# Mutating a minibinder against a DUF5666 domain-containing protein

Our target was a DUF5666 domain-containing protein from an unclassified Rathayibacter.

The target sequence: MKRSTKALATGGLVAALIVGATGTAYAGTKNIAFNETLPRFQIAGWTNSQTKEVSNLAGHVNVGTVGDDYSVDVELCQSLLLVCSEKVHGLRDRDDTDLANSFRAGAEVRLQLRVGSGNVVHVQVQGAWRSN

The starting binder sequence: DSFDFDSLYGSKSPEVDKFLKAQQKLVKALAKDPAEGKKEFKNWVKFLSKKDLKQYLSKLKKLYKGGYLSDDILKIVKKLIDLVEDYLKEEDQ

Computed backbone of the complex, before any changes:
Amino acid sequence: MKRSTKALATGGLVAALIVGATGTAYAGTKNIAFNETLPRFQIAGWTNSQTKEVSNLAGHVNVGTVGDDYSVDVELCQSLLLVCSEKVHGLRDRDDTDLANSFRAGAEVRLQLRVGSGNVVHVQVQGAWRSN
Amino acid sequence: DSFDFDSLYGSKSPEVDKFLKAQQKLVKALAKDPAEGKKEFKNWVKFLSKKDLKQYLSKLKKLYKGGYLSDDILKIVKKLIDLVEDYLKEEDQ
């Protein structure tokens, strides 16, 4: 009476993968490249703005490179940098993350960036981001 | 000495960083307590010339009218608009 249910679990995983694939129909907003020289002592930098298309839906950041062995911290902010999402810490070369937020469709937003640890040199950060 | 708001987003400096930090403190204070809001407004407004403050006020009013922010954030923006308008009124006297 010990028939393995592993075949049924495998079938369930396939169904879950199919559902996950169909859930990616929205590709997000245009991915905007950035190449920012972040100042010493974790002083803020920022990107140009982009309008959100979907309320509350996450944005995204793709870090290409971070200079030397540093990391970068990022926030998705309203365009005047008045209000920012929860900070994402410690992004490094080839890191990706969603940027959870509660901004509404039509909001102008941008990234604010800082070197993630104390830096006594400028740090170059390249990547791309999108508001949705 | 005065901030050009369009250049703010292309300039990275200790002075701009101090302004942005003062702004975050102000926004947090306005969400909590009117007395703390007035205290942090005094610290924040010192960074802006009268000309830049008028330009900033115009941007705040557009942000408020746009309706793209949550009700809680809109309340904060309205409180800031009121503080800026009161400040500018006193400066004109």

Every structure and every effect on binding here came from computer prediction, and none was measured.

## Round 1

In the prediction, p.Pro14Lys + p.Gln24His left the binder holding the target less tightly. Both positions sat in the binder's helix 2. Pro14 had rested against target Ile43, which lysine only grazed. Gln24 had hydrogen-bonded to the backbone of target Leu81 and Leu82, while histidine found no lasting partner. Either loss could have mattered, and the starting sequence remained our working design.

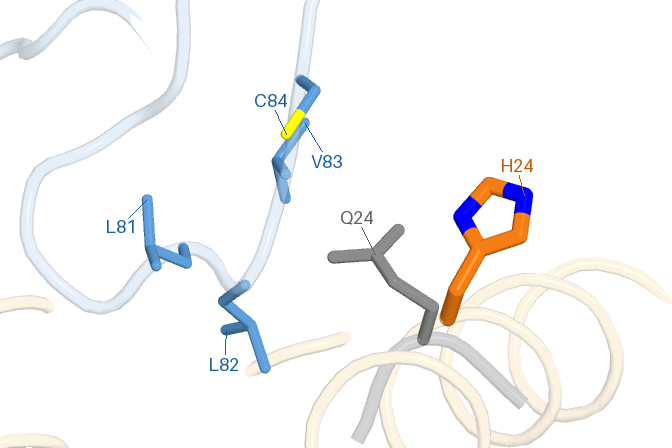
Here is p.Gln24His beside target Leu81, Leu82 and Val83, with the old side chain gray, the new one orange and target residues blue. Only one of the repeated predictions is pictured each time, with dashes for its possible hydrogen bonds; the text goes by what most predictions agree on, which may be fewer bonds.

## Round 2

With p.Gln23Arg + p.Leu63Ile + p.Leu69Val, what we got was a steep decline in predicted binding. In helix 2, Arg23 hydrogen-bonded to the target backbone at Ser79 and Leu80, where glutamine had reached Leu80 and Leu81. Position 63, in helix 4, switched from target Gln78 to Leu80, and loop residue 69 kept its backbone bond to target Arg104. Binder Val16 also lost target Trp46, so the wider rearrangement may have been costly.

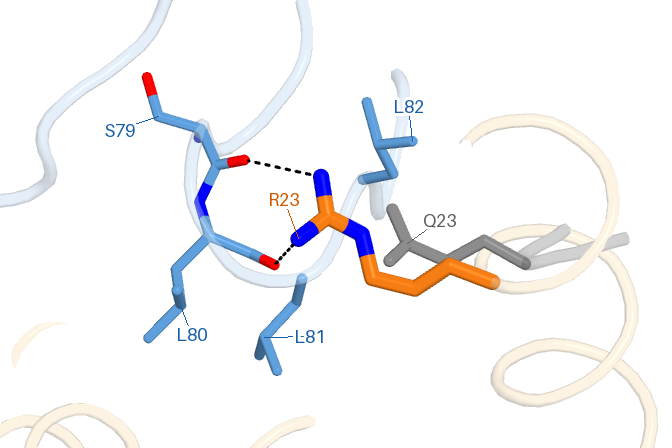
This is p.Gln23Arg next to target Ser79, Leu80, Leu81 and Leu82.

## Round 3

For modelled binding, p.Tyr9Leu + p.Asp17Tyr was strongly detrimental. In helix 1, Leu9 kept target Trp46 and Arg110 but gave up tyrosine's contacts with target Ser79 through Leu81. In helix 2, Tyr17 lay against target Pro39, Ile43 and Trp46, but lacked aspartate's salt bridge to target Arg114 and hydrogen bond to the Ala44 backbone. The extra packing may have been a poor exchange for those polar links.

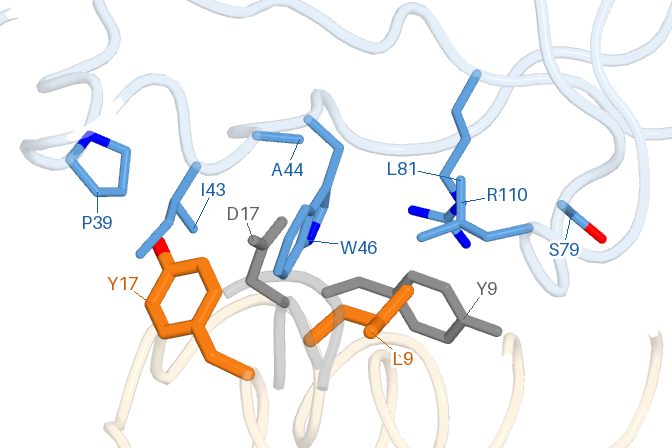
Here p.Tyr9Leu + p.Asp17Tyr appears among target Ile43, Ala44, Trp46, Ser79 and Arg110.

## Round 4

The combination p.Asp17Ser + p.Gln23Thr + p.Leu80Ile made predicted binding much weaker. Ser17 and Thr23, perhaps too short, held nothing steadily, so the bridge to target Arg114 and the hydrogen bonds to the target backbone at Ala44, Leu80 and Leu81 disappeared. The binder's own residue 80, in helix 5, hardly met the target in either form. The whole binder also shifted.

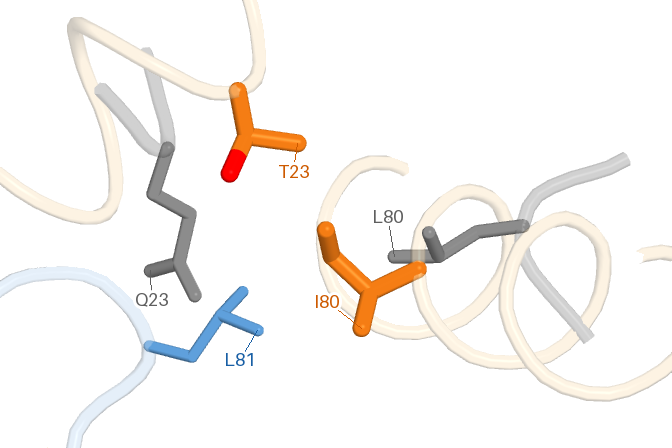
This shows p.Gln23Thr + p.Leu80Ile near target Leu81, with the old binder laid onto the new pose.

## Round 5

By the calculation, p.Ser11Gly + p.Gln23Met + p.Tyr56Met left the binder gripping far less tightly. Ser11, in helix 1, had only brushed target Trp46, as Tyr56, in helix 4, had target Leu80 and Leu82. The variant could not be placed reliably, so we had no new contacts to read. Methionine could not have replaced Gln23's hydrogen bonds, and glycine may have loosened its helix, but the cause remained open.

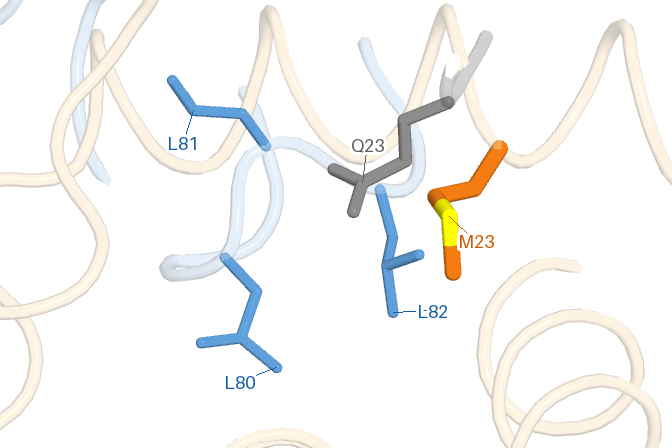
Here p.Gln23Met is overlaid on the earlier pose, beside target Leu80, Leu81 and Leu82.

## Round 6

Introducing p.Gln24Leu + p.Tyr56Phe + p.Lys59Met gave a large decline in computed binding, again without a trustworthy placement. Binder Gln24 had bonded to the backbone of target Leu81 and Leu82, and Lys59, in helix 4, had leaned on target Leu80. All three mutations removed polar groups, which suggested that a greasier surface was not enough for this leucine-rich loop.

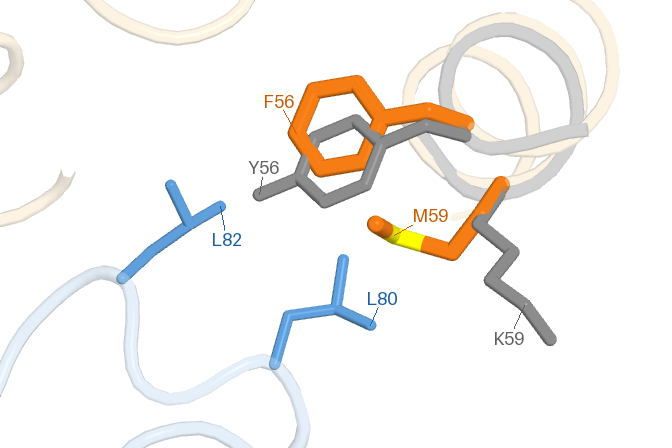
We see p.Tyr56Phe + p.Lys59Met on the earlier pose, near target Leu80 and Leu82.

## Round 7

For predicted binding, p.Lys12Arg + p.Lys59Val was severely detrimental. From a binder loop, Lys12 had formed a salt bridge with target Glu36 and touched Pro39 and Gly45. Arginine kept the charge in a bulkier form, while valine shortened the side chain facing target Leu80. With no dependable model of the complex, contacts could not tell us which mattered.

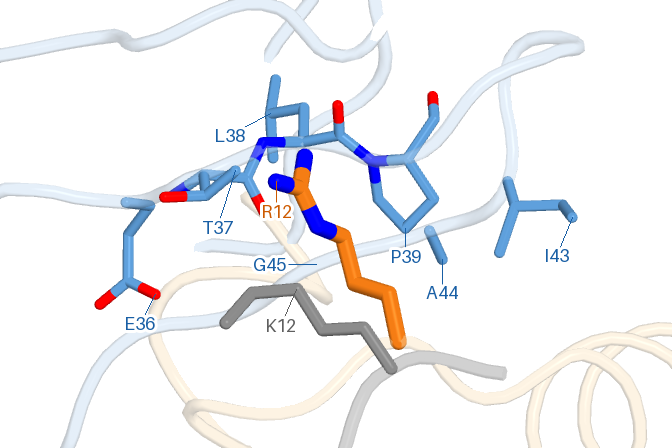
This is p.Lys12Arg, superimposed on the earlier pose near target Glu36, Pro39 and Gly45.

## Round 8

The mutations p.Pro14Glu + p.Lys21Gln + p.Gln24His made modelled binding weaker. In helix 2, Gln21 removed a positive charge from beside target Arg114, a relief in principle, but made no stable contact. Glu14 scarcely reached target Ile43, and His24 again lost glutamine's hydrogen bonds. As in round 1, positions 14 and 24 changed together, so their effects stayed entangled.

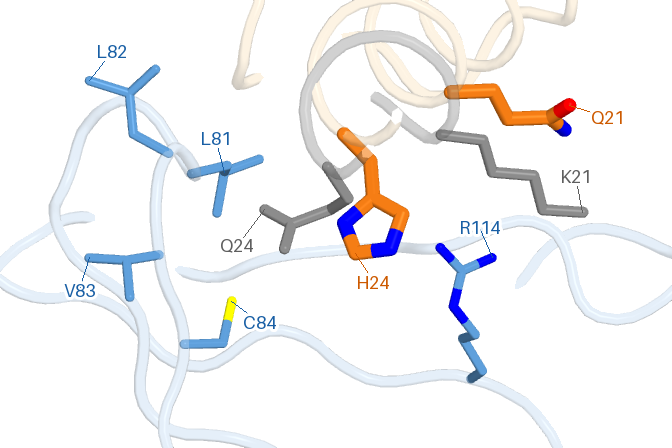
Here is p.Lys21Gln + p.Gln24His with target Leu81, Leu82 and Arg114.

## Round 9

As modelled, p.Tyr9Val + p.Ser11Met left the binder attached less tightly. Tyr9 had spanned target Trp46, Arg110 and Ser79 through Leu81. Valine kept only the packing against Trp46, perhaps for lack of reach, and Met11 found no steady partner. Binder Asp17 lost its bond to target Ala44, although binder Asp6 gained a salt bridge with target Arg110.

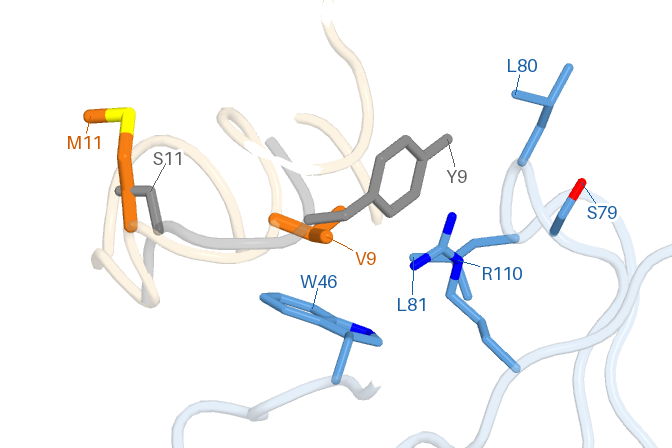
This view holds p.Tyr9Val + p.Ser11Met and target Trp46, Ser79, Leu81 and Arg110.

## Round 10

With p.Tyr56Gly + p.Leu69Ser + p.Asp71Glu, we got a sharp decline in predicted binding. Binder Leu69 had bonded through its backbone to target Arg104, which Asp71, in helix 5, only skimmed. No credible bound arrangement emerged. Swapping a large ring for glycine might have destabilized helix 4, but that was conjecture. Our working design was still the starting sequence.

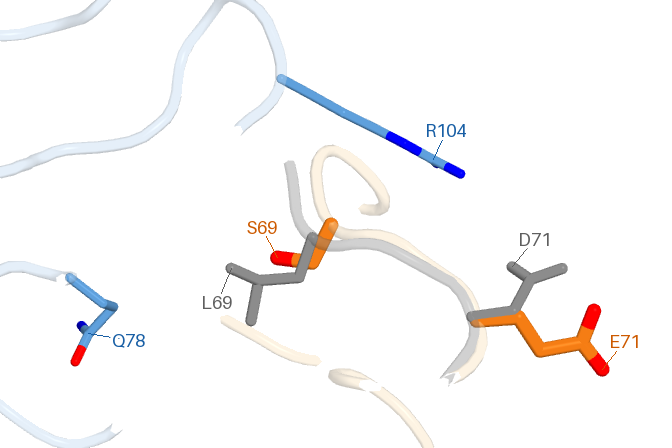
Here p.Leu69Ser + p.Asp71Glu is laid over the earlier pose, by target Gln78 and Arg104.

## Round 11

For computed binding, p.Tyr9Leu + p.Tyr68Thr + p.Ser70Asn was beneficial, and all three entered the working design. Leu9 lost tyrosine's hydrogen bonds but nestled against target Trp46, Leu81 and Arg110. In the binder loop, Thr68 kept target Gly106 and Ala107, while Asn70, longer than serine, settled against target Arg104. Binder Tyr56 gained target Leu80, and the bridge from binder Asp6 to target Arg110 appeared, as it had in some rejected variants. Since Leu9 also featured in round 3, Tyr17 now looked the likelier culprit there.

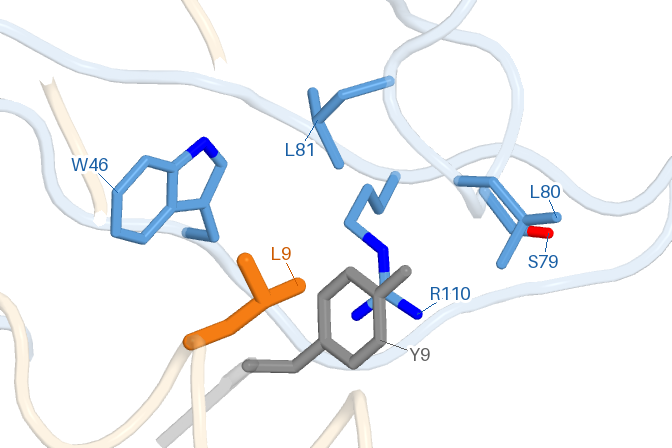
This is p.Tyr9Leu among target Trp46, Ser79, Leu80, Leu81 and Arg110.

## Round 12

The pair p.Val27Thr + p.Lys59Gln made predicted binding essentially no different, and was not kept. In helix 2, Val27 had pressed against target Leu82. Threonine, similar in shape but polar, hydrogen-bonded to that residue's backbone and touched target Val83. Gln59 still lay against target Leu80. Gains may have been offset by losses, including binder Asn70's contact with target Arg104.

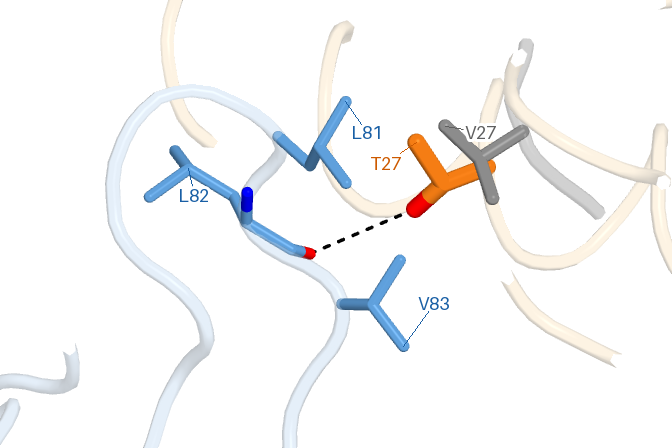
We see p.Val27Thr beside target Leu81, Leu82 and Val83.

## Round 13

According to the prediction, p.Leu20Ile + p.Ile73Glu left the binder holding on more tightly, and both joined the working design. In helix 2, position 20 stayed on target Trp46 and traded Leu81 for Leu82. In helix 5, position 73 moved from target Val83 to Phe103, with no salt bridge seen. Binder Leu63 and Ile76 gained target Leu80 and Leu81 respectively, so a snugger fit around that loop was a plausible explanation.

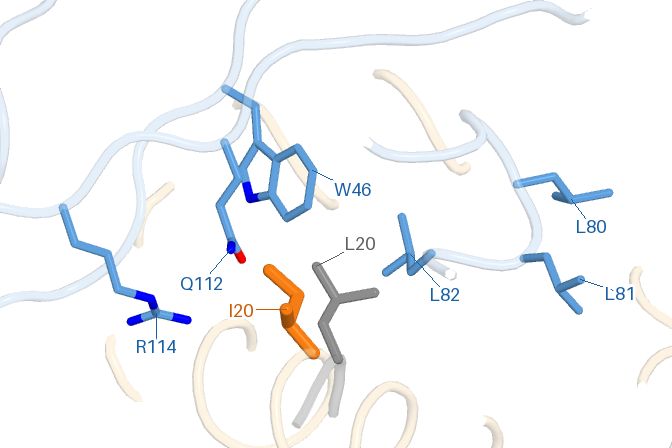
Here p.Leu20Ile sits among target Trp46, Leu80, Leu81 and Leu82.

## Round 14

Introducing p.Ser11Ala + p.Asp17Glu gave no real shift in modelled binding, so the working design stood. Position 11 had no lasting contact before or after. Glu17 did what aspartate had done, touching target Ile43, bonding to the Ala44 backbone and pairing with Arg114. The carboxylate apparently mattered more than the length of its stalk.

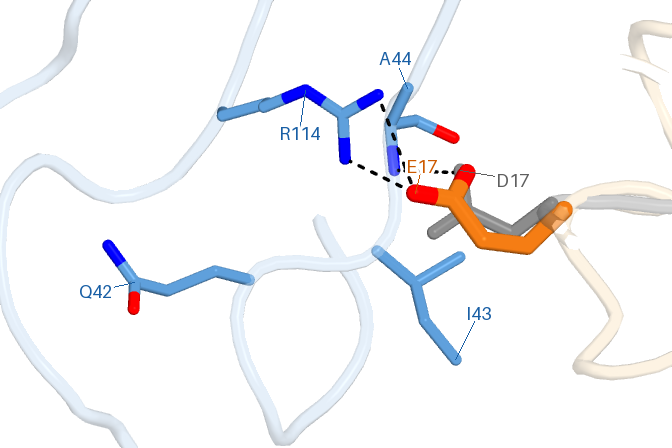
This shows p.Asp17Glu with target Gln42, Ile43, Ala44 and Arg114.

## Round 15

For predicted binding, p.Pro14Met + p.Ile20Asp + p.Tyr56Trp was heavily detrimental, and the variant was dropped. Ile20 had fitted against target Trp46 and Leu82, whereas aspartate made only glancing contacts, even with target Arg114. A charge probably suited that hydrophobic spot poorly. But Met14 also largely let go of target Ile43, and Trp56 stayed against target Leu80 without tyrosine's hydrogen bond to its backbone.

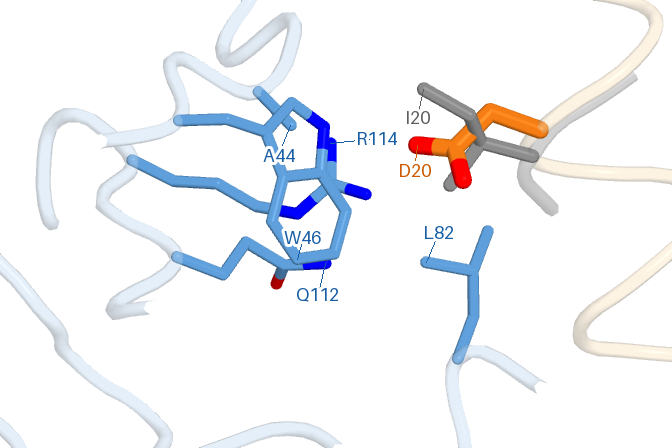
Here is p.Ile20Asp near target Ala44, Trp46, Leu82, Gln112 and Arg114.

## Round 16

The set p.Lys21Arg + p.Gln23Leu + p.Val77Ala made computed binding little different, and was not adopted. Arg21 bonded to the backbone of target Gln42 and leaned on Arg114 despite their like charges. Ala77, in helix 5, still touched target Leu81. Leu23 kept target Leu82 but lost glutamine's hydrogen bonds, so those were either dispensable here or compensated for.

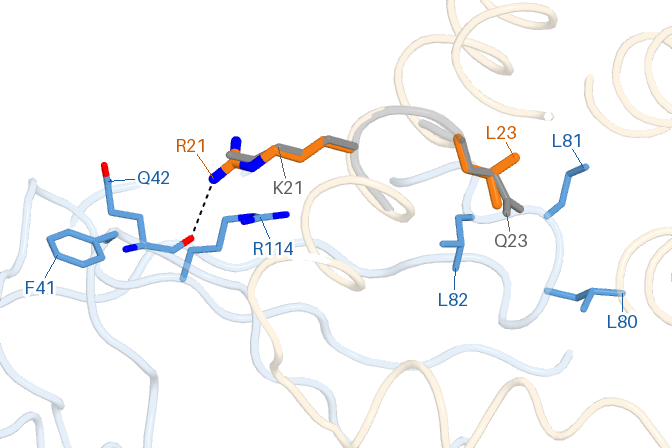
This is p.Lys21Arg + p.Gln23Leu with target Gln42, Leu80, Leu81, Leu82 and Arg114.

## What the predictions favored

The best design came from round 13 and carried p.Tyr9Leu + p.Leu20Ile + p.Tyr68Thr + p.Ser70Asn + p.Ile73Glu. Its predicted binding was far better than the start's, and its interface was modelled with confidence.

Its sequence: DSFDFDSLLGSKSPEVDKFIKAQQKLVKALAKDPAEGKKEFKNWVKFLSKKDLKQYLSKLKKLYKGGTLNDDELKIVKKLIDLVEDYLKEEDQ

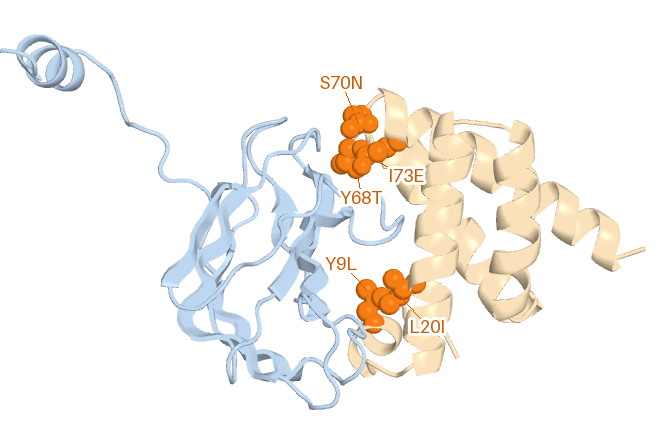
In the whole final complex, the target is pale blue and the binder pale orange, with side chains that differ from the start as orange spheres.

So what did this target want? Mutations always came in groups, so each lesson was an inference. The predictions favored a largely nonpolar cradle around target Leu80 through Val83, built from binder Phe5, Ile20, Val27, Tyr56, Leu63, Ile76 and Val77, with binder Leu9 and Ile20 covering target Trp46.

Around that core, they favored matched polar groups: an acid at binder position 17 for target Arg114 and the Ala44 backbone, Lys12 for target Glu36, and Tyr56 for the backbone of target Leu80. The best design also kept Pro14 on target Ile43 and Gln24, by then bonded to target Gln112, while Asn70 and Glu73 met target Ser102 through Arg104.

There appeared to be room in the binder for Arg21, Leu23, Thr27, Gln59 and Ala77. The combinations to avoid, by these predictions, were those that removed the acid at 17, put a charge at 20, shrank residue 9 to valine, or replaced Lys12, Pro14, Gln24, Tyr56 or Leu69.